Side-chain substitutions in a minibinder against a Chloroflexota protein

The binder covers a mostly helical surface on the mycothiol-dependent maleylpyruvate isomerase metal-binding domain-containing protein from Chloroflexota. Helices near the two ends of the target chain present a hydrophobic patch with polar edges, and a pair of phenylalanines lies to one side.

Target sequence: MATREEIIAGLELTVAQGKRTTSLFDEGEWESKRACGWTPKEVYSHLASVAAVVPNLAQGLMNAPEDRDIALRVDDVDEMNARSVAAMASMTPEQVMAAFEGNYQKLIDFVKSLPDEQLKAKRRFFSQAVAVSDILANVIMLHGVHHVYEAASRSGAPA

The starting binder has 65 residues in three helices: MEKQIKILRKKIKELREFLKEEKKIFPDGKGVDEAIKAFIRVLDSLEKLVKEGNISFVKFVFKEY

A model of the two together, with the target as the first chain:
Amino acid sequence: MATREEIIAGLELTVAQGKRTTSLFDEGEWESKRACGWTPKEVYSHLASVAAVVPNLAQGLMNAPEDRDIALRVDDVDEMNARSVAAMASMTPEQVMAAFEGNYQKLIDFVKSLPDEQLKAKRRFFSQAVAVSDILANVIMLHGVHHVYEAASRSGAPA
Amino acid sequence: MEKQIKILRKKIKELREFLKEEKKIFPDGKGVDEAIKAFIRVLDSLEKLVKEGNISFVKFVFKEY
């Protein structure tokens, strides 16, 4: 089971990795599509948007009946992500990165604020009984570093 | 199912290698080592699910549909 300290350290490292791997990007690099179909600007828009909503998702999980299985529909997730990315399309890369950093800090503060009993609580997620701490470790910590890697990898990598 | 498993295993492998290289770039401190160990432990658990054919959660985590 992931600890609070491990989750916070993972989020902090994710932000540091995002800043380092994009520090030399010029405009062409920021607009160059990656294998996932998004540009780096779109990837970081997505990360900022997810970080902004995760506290509400975590509250929803903790408030749900323990036996209720939570599994999101793929089409609904894709549509939500597309709308979130489109909502940030007019921002500059600098503005997007500032939102990513700020929202990740709020997310770190949220994780610091969770009681131990809520982190240890088991919920049903994609047909598995999983601790809330492990949901956070997968959905925001690992998910975050995965997208940082995608944005760091040049467009045109083998499809 | 077989194609999806191949894709997920490749993503897990690539992310393991990225994390190993990132450790060299951020050589410092308890926080970095702690974070990398936690990332690897999560990847190990996801790889176990993939090997068992239980991929719905792994697909969601990697945004792979």
């Amino acid at each position: 089971m992931a600890t609070r300290e491990e989750i916070i350290a993972g989020l902090e490292l994710t932000v540091a990795q995002g800043k380092r791997t994009t520090s030399l990007f010029d405009e062409g690099e920021w607009e160059s599509k990656r294998a996932c179909g998004w540009t780096p600007k779109e990837v970081y828009s997505h990360l900022a948007s997810v970080a902004a909503v995760v506290p509400n998702l975590a509250q929803g999980l903790m408030n749900a009946p323990e036996d209720r299985d939570i599994a999101l529909r793929v089409d609904d997730v894709d549509e939500m992500n597309a709308r979130s990315v489109a909502a940030m399309a007019s921002m500059t890369p600098e503005q997007v990165m500032a939102a990513f950093e700020g929202n990740y800090q709020k997310l770190i503060d949220f994780v610091k604020s969770l009681p131990d009993e809520q982190l240890k609580a088991k919920r049903r997620f994609f047909s598995q009984a999983v601790a809330v701490s492990d949901i956070l470790a997968n959905v925001i910590m690992l998910h975050g570093v995965h997208h940082v890697y995608e944005a760091a990898s040049r467009s045109g990598a083998p499809a | 199912m077989e194609k999806q498993i191949k894709i997920l295993r490749k993503k897990i492998k690539e992310l393991r290698e990225f994390l190993k290289e990132e450790k060299k770039i951020f050589p410092d401190g308890k926080g970095v080592d702690e974070a990398i160990k936690a990332f690897i432990r999560v990847l190990d658990s996801l790889e176990k699910l993939v090997k068992e054919g239980n991929i719905s959660f792994v697909k969601f985590v990697f945004k792979e549909y």

All structures and outcomes here come from computer modelling, so they are plausible predictions that no experiment has checked. Each step makes substitutions in the reference, the best binder so far, and is compared with it. Three-letter names such as Leu13 denote target residues unless marked as the binder's.

Step 1 changes leucine 19 to alanine in helix 1 and phenylalanine 57 to methionine in helix 3. The leucine grazes Gln17 and Val145, while the phenylalanine rests against Phe125, Phe126 and Asn138. Predicted affinity decreases sharply. Methionine keeps only Phe125, and alanine loses touch with the target. Neighbouring contacts also change, suggesting that the leucine may support the packing of helix 1, although the substitutions are not separated.

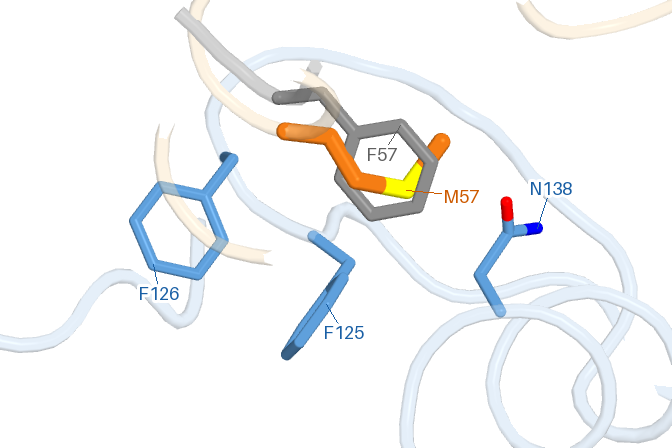
Phenylalanine 57 to methionine beside Phe125, Phe126 and Asn138, with the old side chain gray, the new one orange and target residues blue. Here and below, any dashes link polar atoms that lie close in one sampled model; a bond that most other predictions lack is treated as absent in the text.

Step 2 changes phenylalanine 18 to tyrosine in helix 1, with glutamate 34 to leucine and leucine 46 to asparagine in helix 2. Originally, position 18 touches Val145 and Tyr149, 34 brushes Glu6, and 46 meets Leu142. The variant is superior by the score and becomes the reference. Tyrosine keeps Tyr149, leucine 34 lies along Glu5, Glu6 and Ala9, and asparagine hydrogen-bonds to Asn138. Wider packing and a matched pair of amides may both contribute.

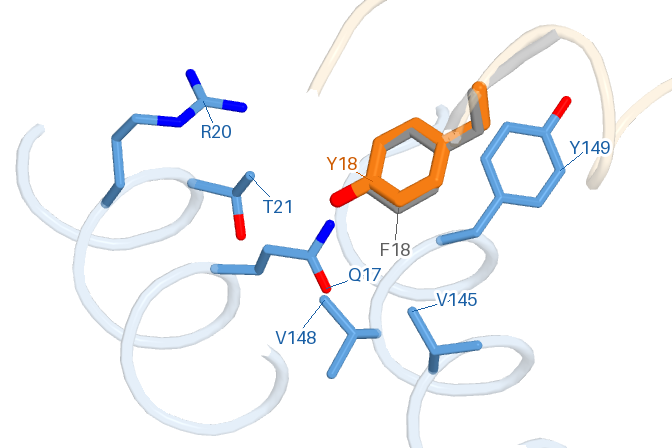
Phenylalanine 18 to tyrosine near Gln17, Val145 and Tyr149.

Step 3 combines glutamine 4 to glutamate, phenylalanine 26 to glutamate and phenylalanine 57 to methionine. Position 4 is off the interface, loop position 26 covers Leu13, Ala16, Gln17 and Arg20, and 57 touches Phe125, Phe126 and Asn138. The set is predicted to be neutral and is not kept. Neither glutamate engages the target, while methionine retains the ring's partners. The contacts do not explain why losing the loop's packing costs so little.

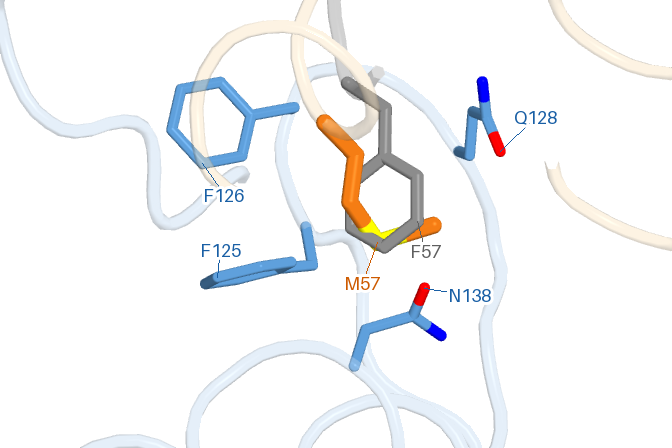
Phenylalanine 57 to methionine among Phe125, Phe126, Gln128 and Asn138.

Step 4 changes glutamate 22 to aspartate in helix 1, plus leucine 34 to isoleucine and phenylalanine 39 to tryptophan in helix 2. The glutamate bonds with Gln17 and Arg20, the leucine meets Glu5, Glu6 and Ala9, and the phenylalanine sits against Gly10, Met141 and Val145. Predicted affinity decreases. Each replacement keeps those partners, and tryptophan adds Leu13 and a hydrogen bond to the Met141 backbone. Aspartate bonds to Tyr149, which binder Glu14 releases. That exchange, or crowding by the larger ring, may outweigh the gains.

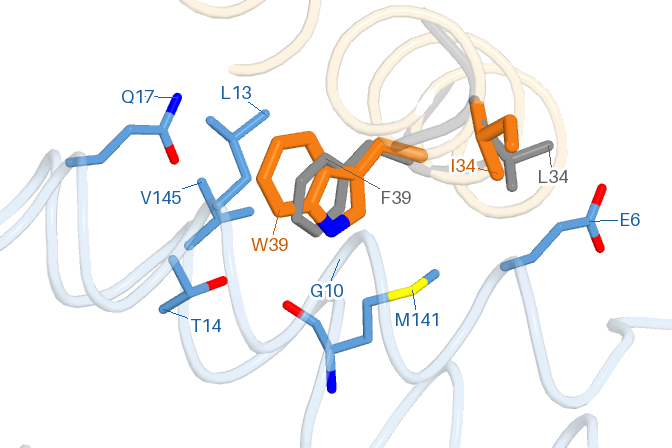
Phenylalanine 39 to tryptophan and leucine 34 to isoleucine, with Glu6, Gly10, Leu13 and Met141.

Step 5 makes phenylalanine 26 to glutamate, valine 42 to asparagine and glutamate 64 to phenylalanine substitutions. Position 26 covers the patch around Leu13, the helix 2 valine touches Ala137, Asn138 and Leu142, and 64, in the tail, has no stable partner. Predicted affinity is essentially unchanged, so the reference stands. The binder shifts on the target: 26 disengages, asparagine bonds to Asn138, and the new phenylalanine reaches Val50, Val77, Met80 and Val139. These gains may be offset by lost links to Tyr149 and Glu150.

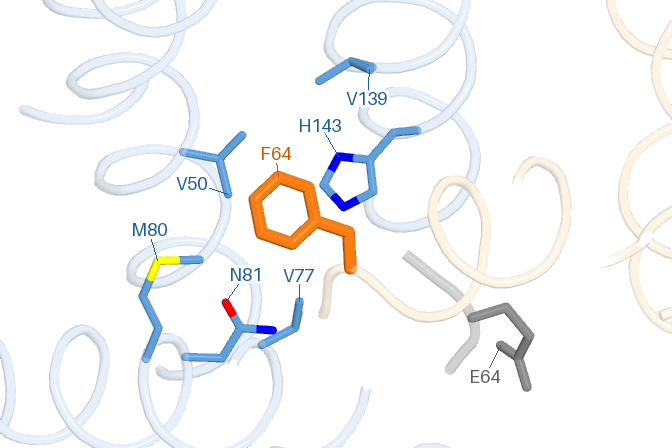
Glutamate 64 to phenylalanine near Val50, Val77, Met80 and Val139, with the old binder overlaid on the new pose.

Step 6 changes isoleucine 36 to leucine in helix 2 and phenylalanine 62 to methionine in helix 3. The former touches Leu13, the latter Leu142 and His146. The pair is predicted to be harmless but is not adopted. Leucine still meets Leu13, and methionine preserves both the packing and a backbone hydrogen bond with His146. Similar hydrophobic side chains apparently do much the same job here.

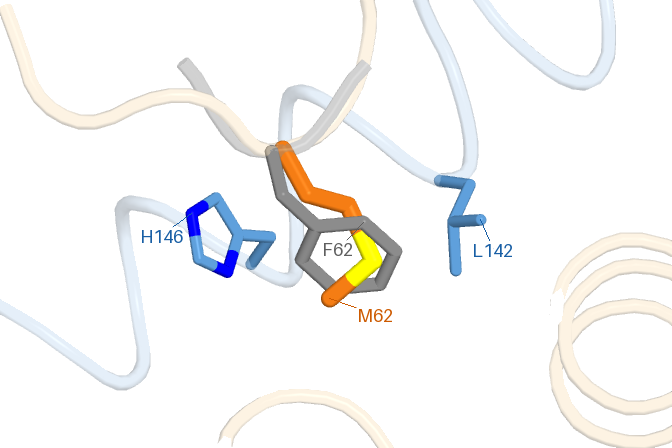
Phenylalanine 62 to methionine beside Leu142 and His146.

Step 7 brings together leucine 15 to lysine, glutamate 22 to aspartate and asparagine 54 to aspartate. The helix 1 leucine lies against Val145, His146 and Tyr149, the glutamate pairs with Gln17 and Arg20, and the loop asparagine skims Gln128. This is predicted to be strongly deleterious. Lysine holds only His146, aspartate 22 gains Tyr149 but lacks the Arg20 salt bridge, and 54 stays peripheral. Placing a charge beside hydrophobic Val145 is a likely cost, and binder Glu14 again loses Tyr149.

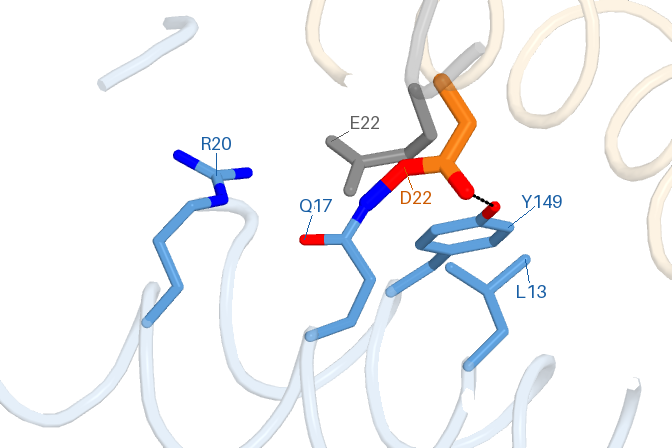
Glutamate 22 to aspartate among Leu13, Gln17, Arg20 and Tyr149.

Step 8 changes glutamate 22 to valine and valine 42 to asparagine. The glutamate has its polar links to Gln17 and Arg20, and the old valine contacts Ala137, Asn138 and Leu142. Predicted affinity increases, and both substitutions enter the reference. Valine 22 settles against Leu13 and Gln17, asparagine bonds to Asn138, and binder Tyr18 now hydrogen-bonds to Gln17. The benefit may come from covering Leu13 while Gln17 keeps a polar partner. Asparagine 42 brings no net gain in the combination of step 5, so its share is uncertain.

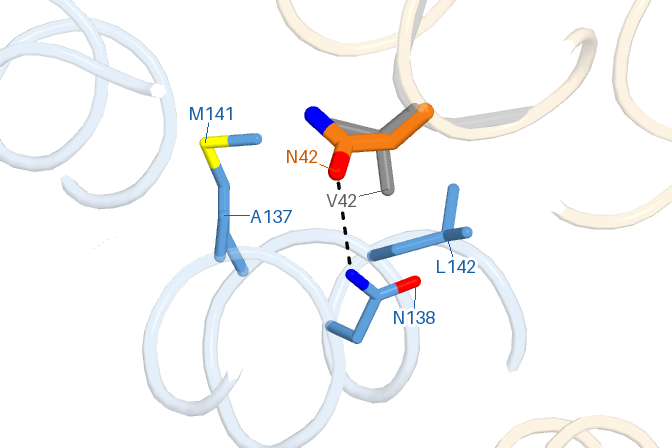
Valine 42 to asparagine beside Ala137, Asn138, Met141 and Leu142.

Step 9 alters helix 2 with alanine 35 to proline and arginine 41 to tyrosine. The alanine nestles against Ala9 and Leu13, and the arginine forms a salt bridge with Glu6. The result is inferior by the score. Proline keeps the same neighbours, while tyrosine trades the salt bridge for a hydrogen bond to the Met1 backbone. The lost charge pair could be responsible, as could proline's tendency to strain a helix.

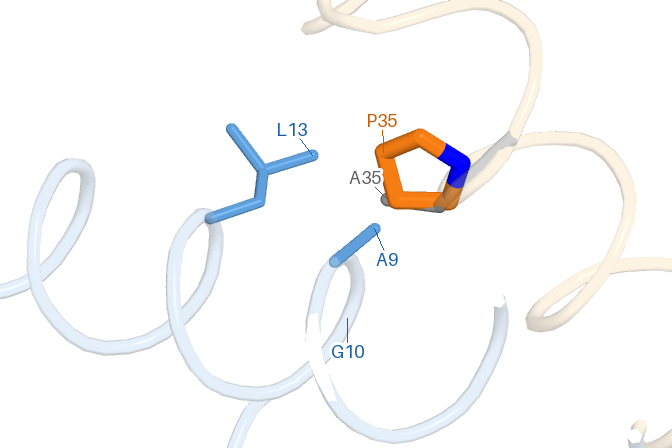
Alanine 35 to proline next to Ala9, Gly10 and Leu13.

Step 10, in the same helix, changes alanine 38 to valine and asparagine 42 to tryptophan. The alanine touches Glu6 and Met141, and the asparagine bonds to Asn138. Together they are predicted to be harmful. Valine retains alanine's partners, and tryptophan spreads over Asp134, Ala137 and Asn138 without the hydrogen bond. Extra bulk seems a poor exchange for that polar pairing.

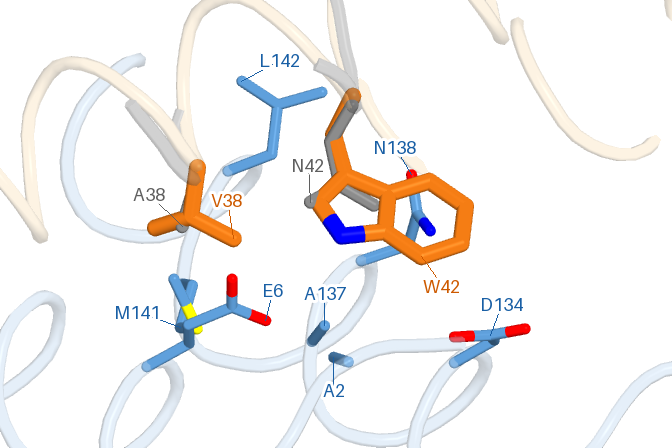
Asparagine 42 to tryptophan and alanine 38 to valine, with Glu6, Asp134, Asn138 and Met141.

Step 11 combines serine 56 to glycine, phenylalanine 57 to methionine and glutamate 64 to phenylalanine. The helix 3 serine just reaches Phe126, its neighbour meets Phe125, Phe126 and Asn138, and the glutamate is unengaged. Predicted affinity holds level, leaving the reference in place. Contacts at 56 and 57 persist, while 64 touches Val77 and bonds through its backbone to His46 and Asn81. A flexible tail may gain little from such contacts.

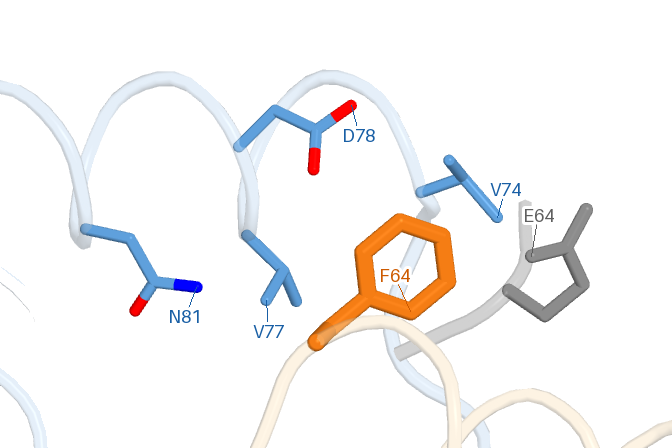
Glutamate 64 to phenylalanine near Val77 and Asn81, with the old binder overlaid on the new pose.

Step 12 repeats phenylalanine 57 to methionine and glutamate 64 to phenylalanine, from the same starting contacts but with serine 56 retained. The pair is predicted to be neutral and is set aside. Methionine touches Phe125 and Phe126 but not Asn138, and phenylalanine 64 finds no lasting partner. The tail therefore seems to have no well-defined docking site for this ring.

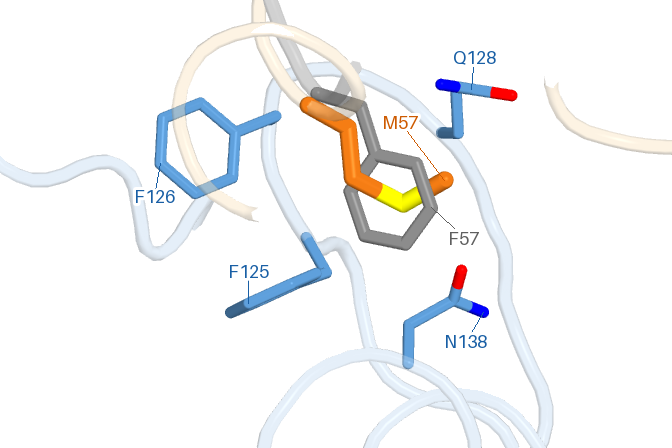
Phenylalanine 57 to methionine, shown with Phe125, Phe126 and Asn138.

Step 13 changes tyrosine 18 to leucine and asparagine 42 to tyrosine. The old tyrosine bonds to Gln17 and leans on Tyr149 and Pro158, while the asparagine bonds to Asn138. By the score, the variant is far inferior. Leucine keeps Tyr149 and Pro158 but loses Gln17, and tyrosine 42 bonds to Asp134 and the Ala2 backbone instead of Asn138. Binder Glu14 also loses Tyr149. Disrupting polar links on both helices probably costs more than the new bonds return.

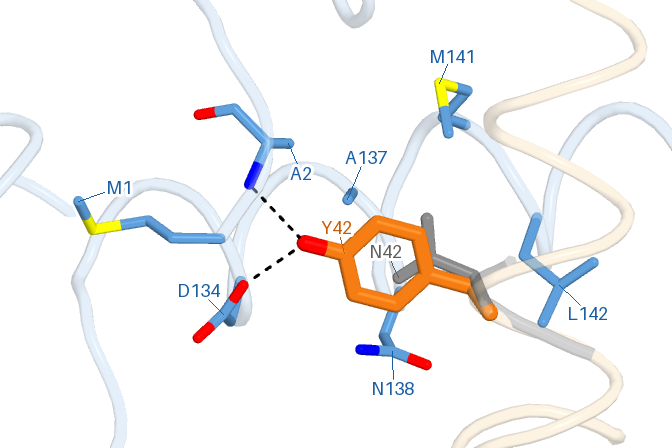
Asparagine 42 to tyrosine near Ala2, Asp134, Ala137 and Asn138.

Step 14 changes glutamate 21 to leucine and valine 22 to alanine in helix 1. The glutamate has no regular partner, whereas the valine covers Leu13 and Gln17. Predicted affinity decreases. Leucine remains off the interface, alanine only grazes Gln17, and binder Tyr18 loses its bond to Gln17. Alanine is probably too short to fill this site, though an effect from position 21 cannot be excluded.

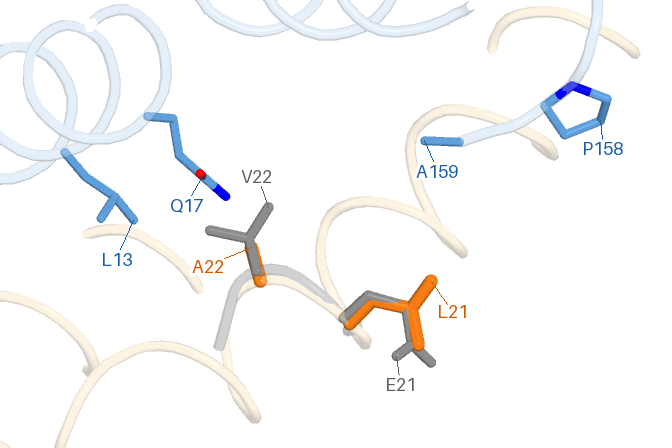
Valine 22 to alanine and glutamate 21 to leucine, with Leu13, Gln17 and Pro158.

Step 15 combines phenylalanine 26 to glutamate, glycine 29 to methionine and phenylalanine 57 to methionine. Position 26 touches Leu13, Ala16 and Gln17, the loop glycine makes no stable contact, and 57 meets Phe125, Phe126 and Asn138. The set is predicted to be deleterious. Glutamate bonds to Gln17, methionine 29 covers Glu12, Leu13 and Ala16, and 57 keeps its partners. Binder Tyr18 loses packing against Gln17, and binder Asn42 loses its Asn138 bond. The substitutions at 26 and 57 are tolerated in step 3, so the cost may depend on context.

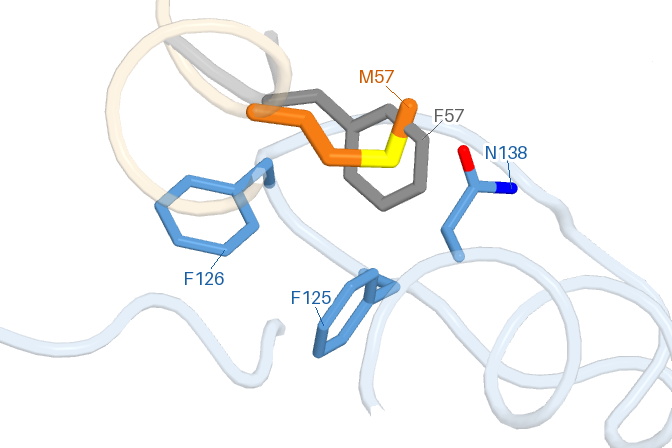
Phenylalanine 57 to methionine alongside Phe125, Phe126 and Asn138.

Step 16 changes glycine 29 to methionine and glutamate 64 to phenylalanine, at positions that both lack a steady partner. These substitutions are predicted to be harmless, and the reference is retained. Methionine again covers Glu12, Leu13 and Ala16, while phenylalanine stays free. Binder Asn42 loses its bond to Asn138, which may cancel any gain from the loop.

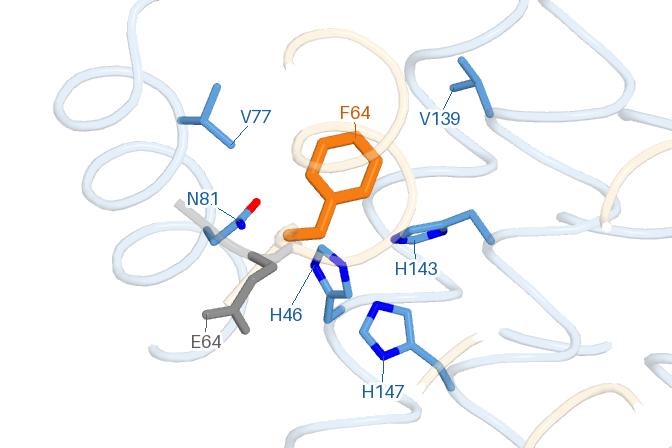
Glutamate 64 to phenylalanine near His46, Val77 and Asn81, with the old binder overlaid on the new pose.

The best design is the reference from step 8, which is far superior to the start by the score. It carries phenylalanine 18 to tyrosine, glutamate 22 to valine, glutamate 34 to leucine, valine 42 to asparagine and leucine 46 to asparagine.

Final sequence: MEKQIKILRKKIKELREYLKEVKKIFPDGKGVDLAIKAFIRNLDSNEKLVKEGNISFVKFVFKEY

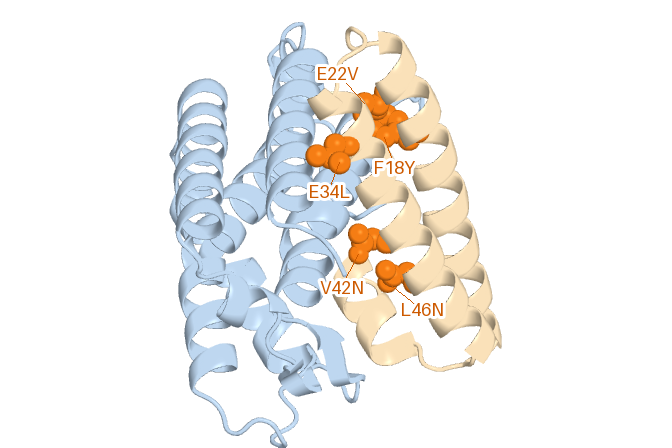
The final complex, with the target pale blue, the binder pale orange and side chains that differ from the start as orange spheres.

The predictions favor a hydrophobic centre with well-matched polar partners around it. Binder Leu15, Leu19, Phe39 and Leu43 cover the stretch from Met141 to His146, while binder Val22, Ala35 and Ile36 gather around Leu13. Binder Phe57 and Phe60 meet Phe125 and Phe126, with methionine often tolerated at 57. At the edges, the preferred design has tyrosine at 18 for Gln17, asparagines at 42 and 46 for Asn138, glutamate at 14 for Tyr149 and arginine at 41 for Glu6. Leucine 34 is carried along but is not among the final steady contacts.

Because every step combines substitutions, lessons about single positions remain inferences. The predictions disfavor combinations containing lysine at 15, leucine at 18, alanine at 19 or 22, aspartate at 22, proline at 35, tryptophan at 39 or a large aromatic at 42. Adding hydrophobic side chains at loop positions 29 and 64 brings no predicted benefit.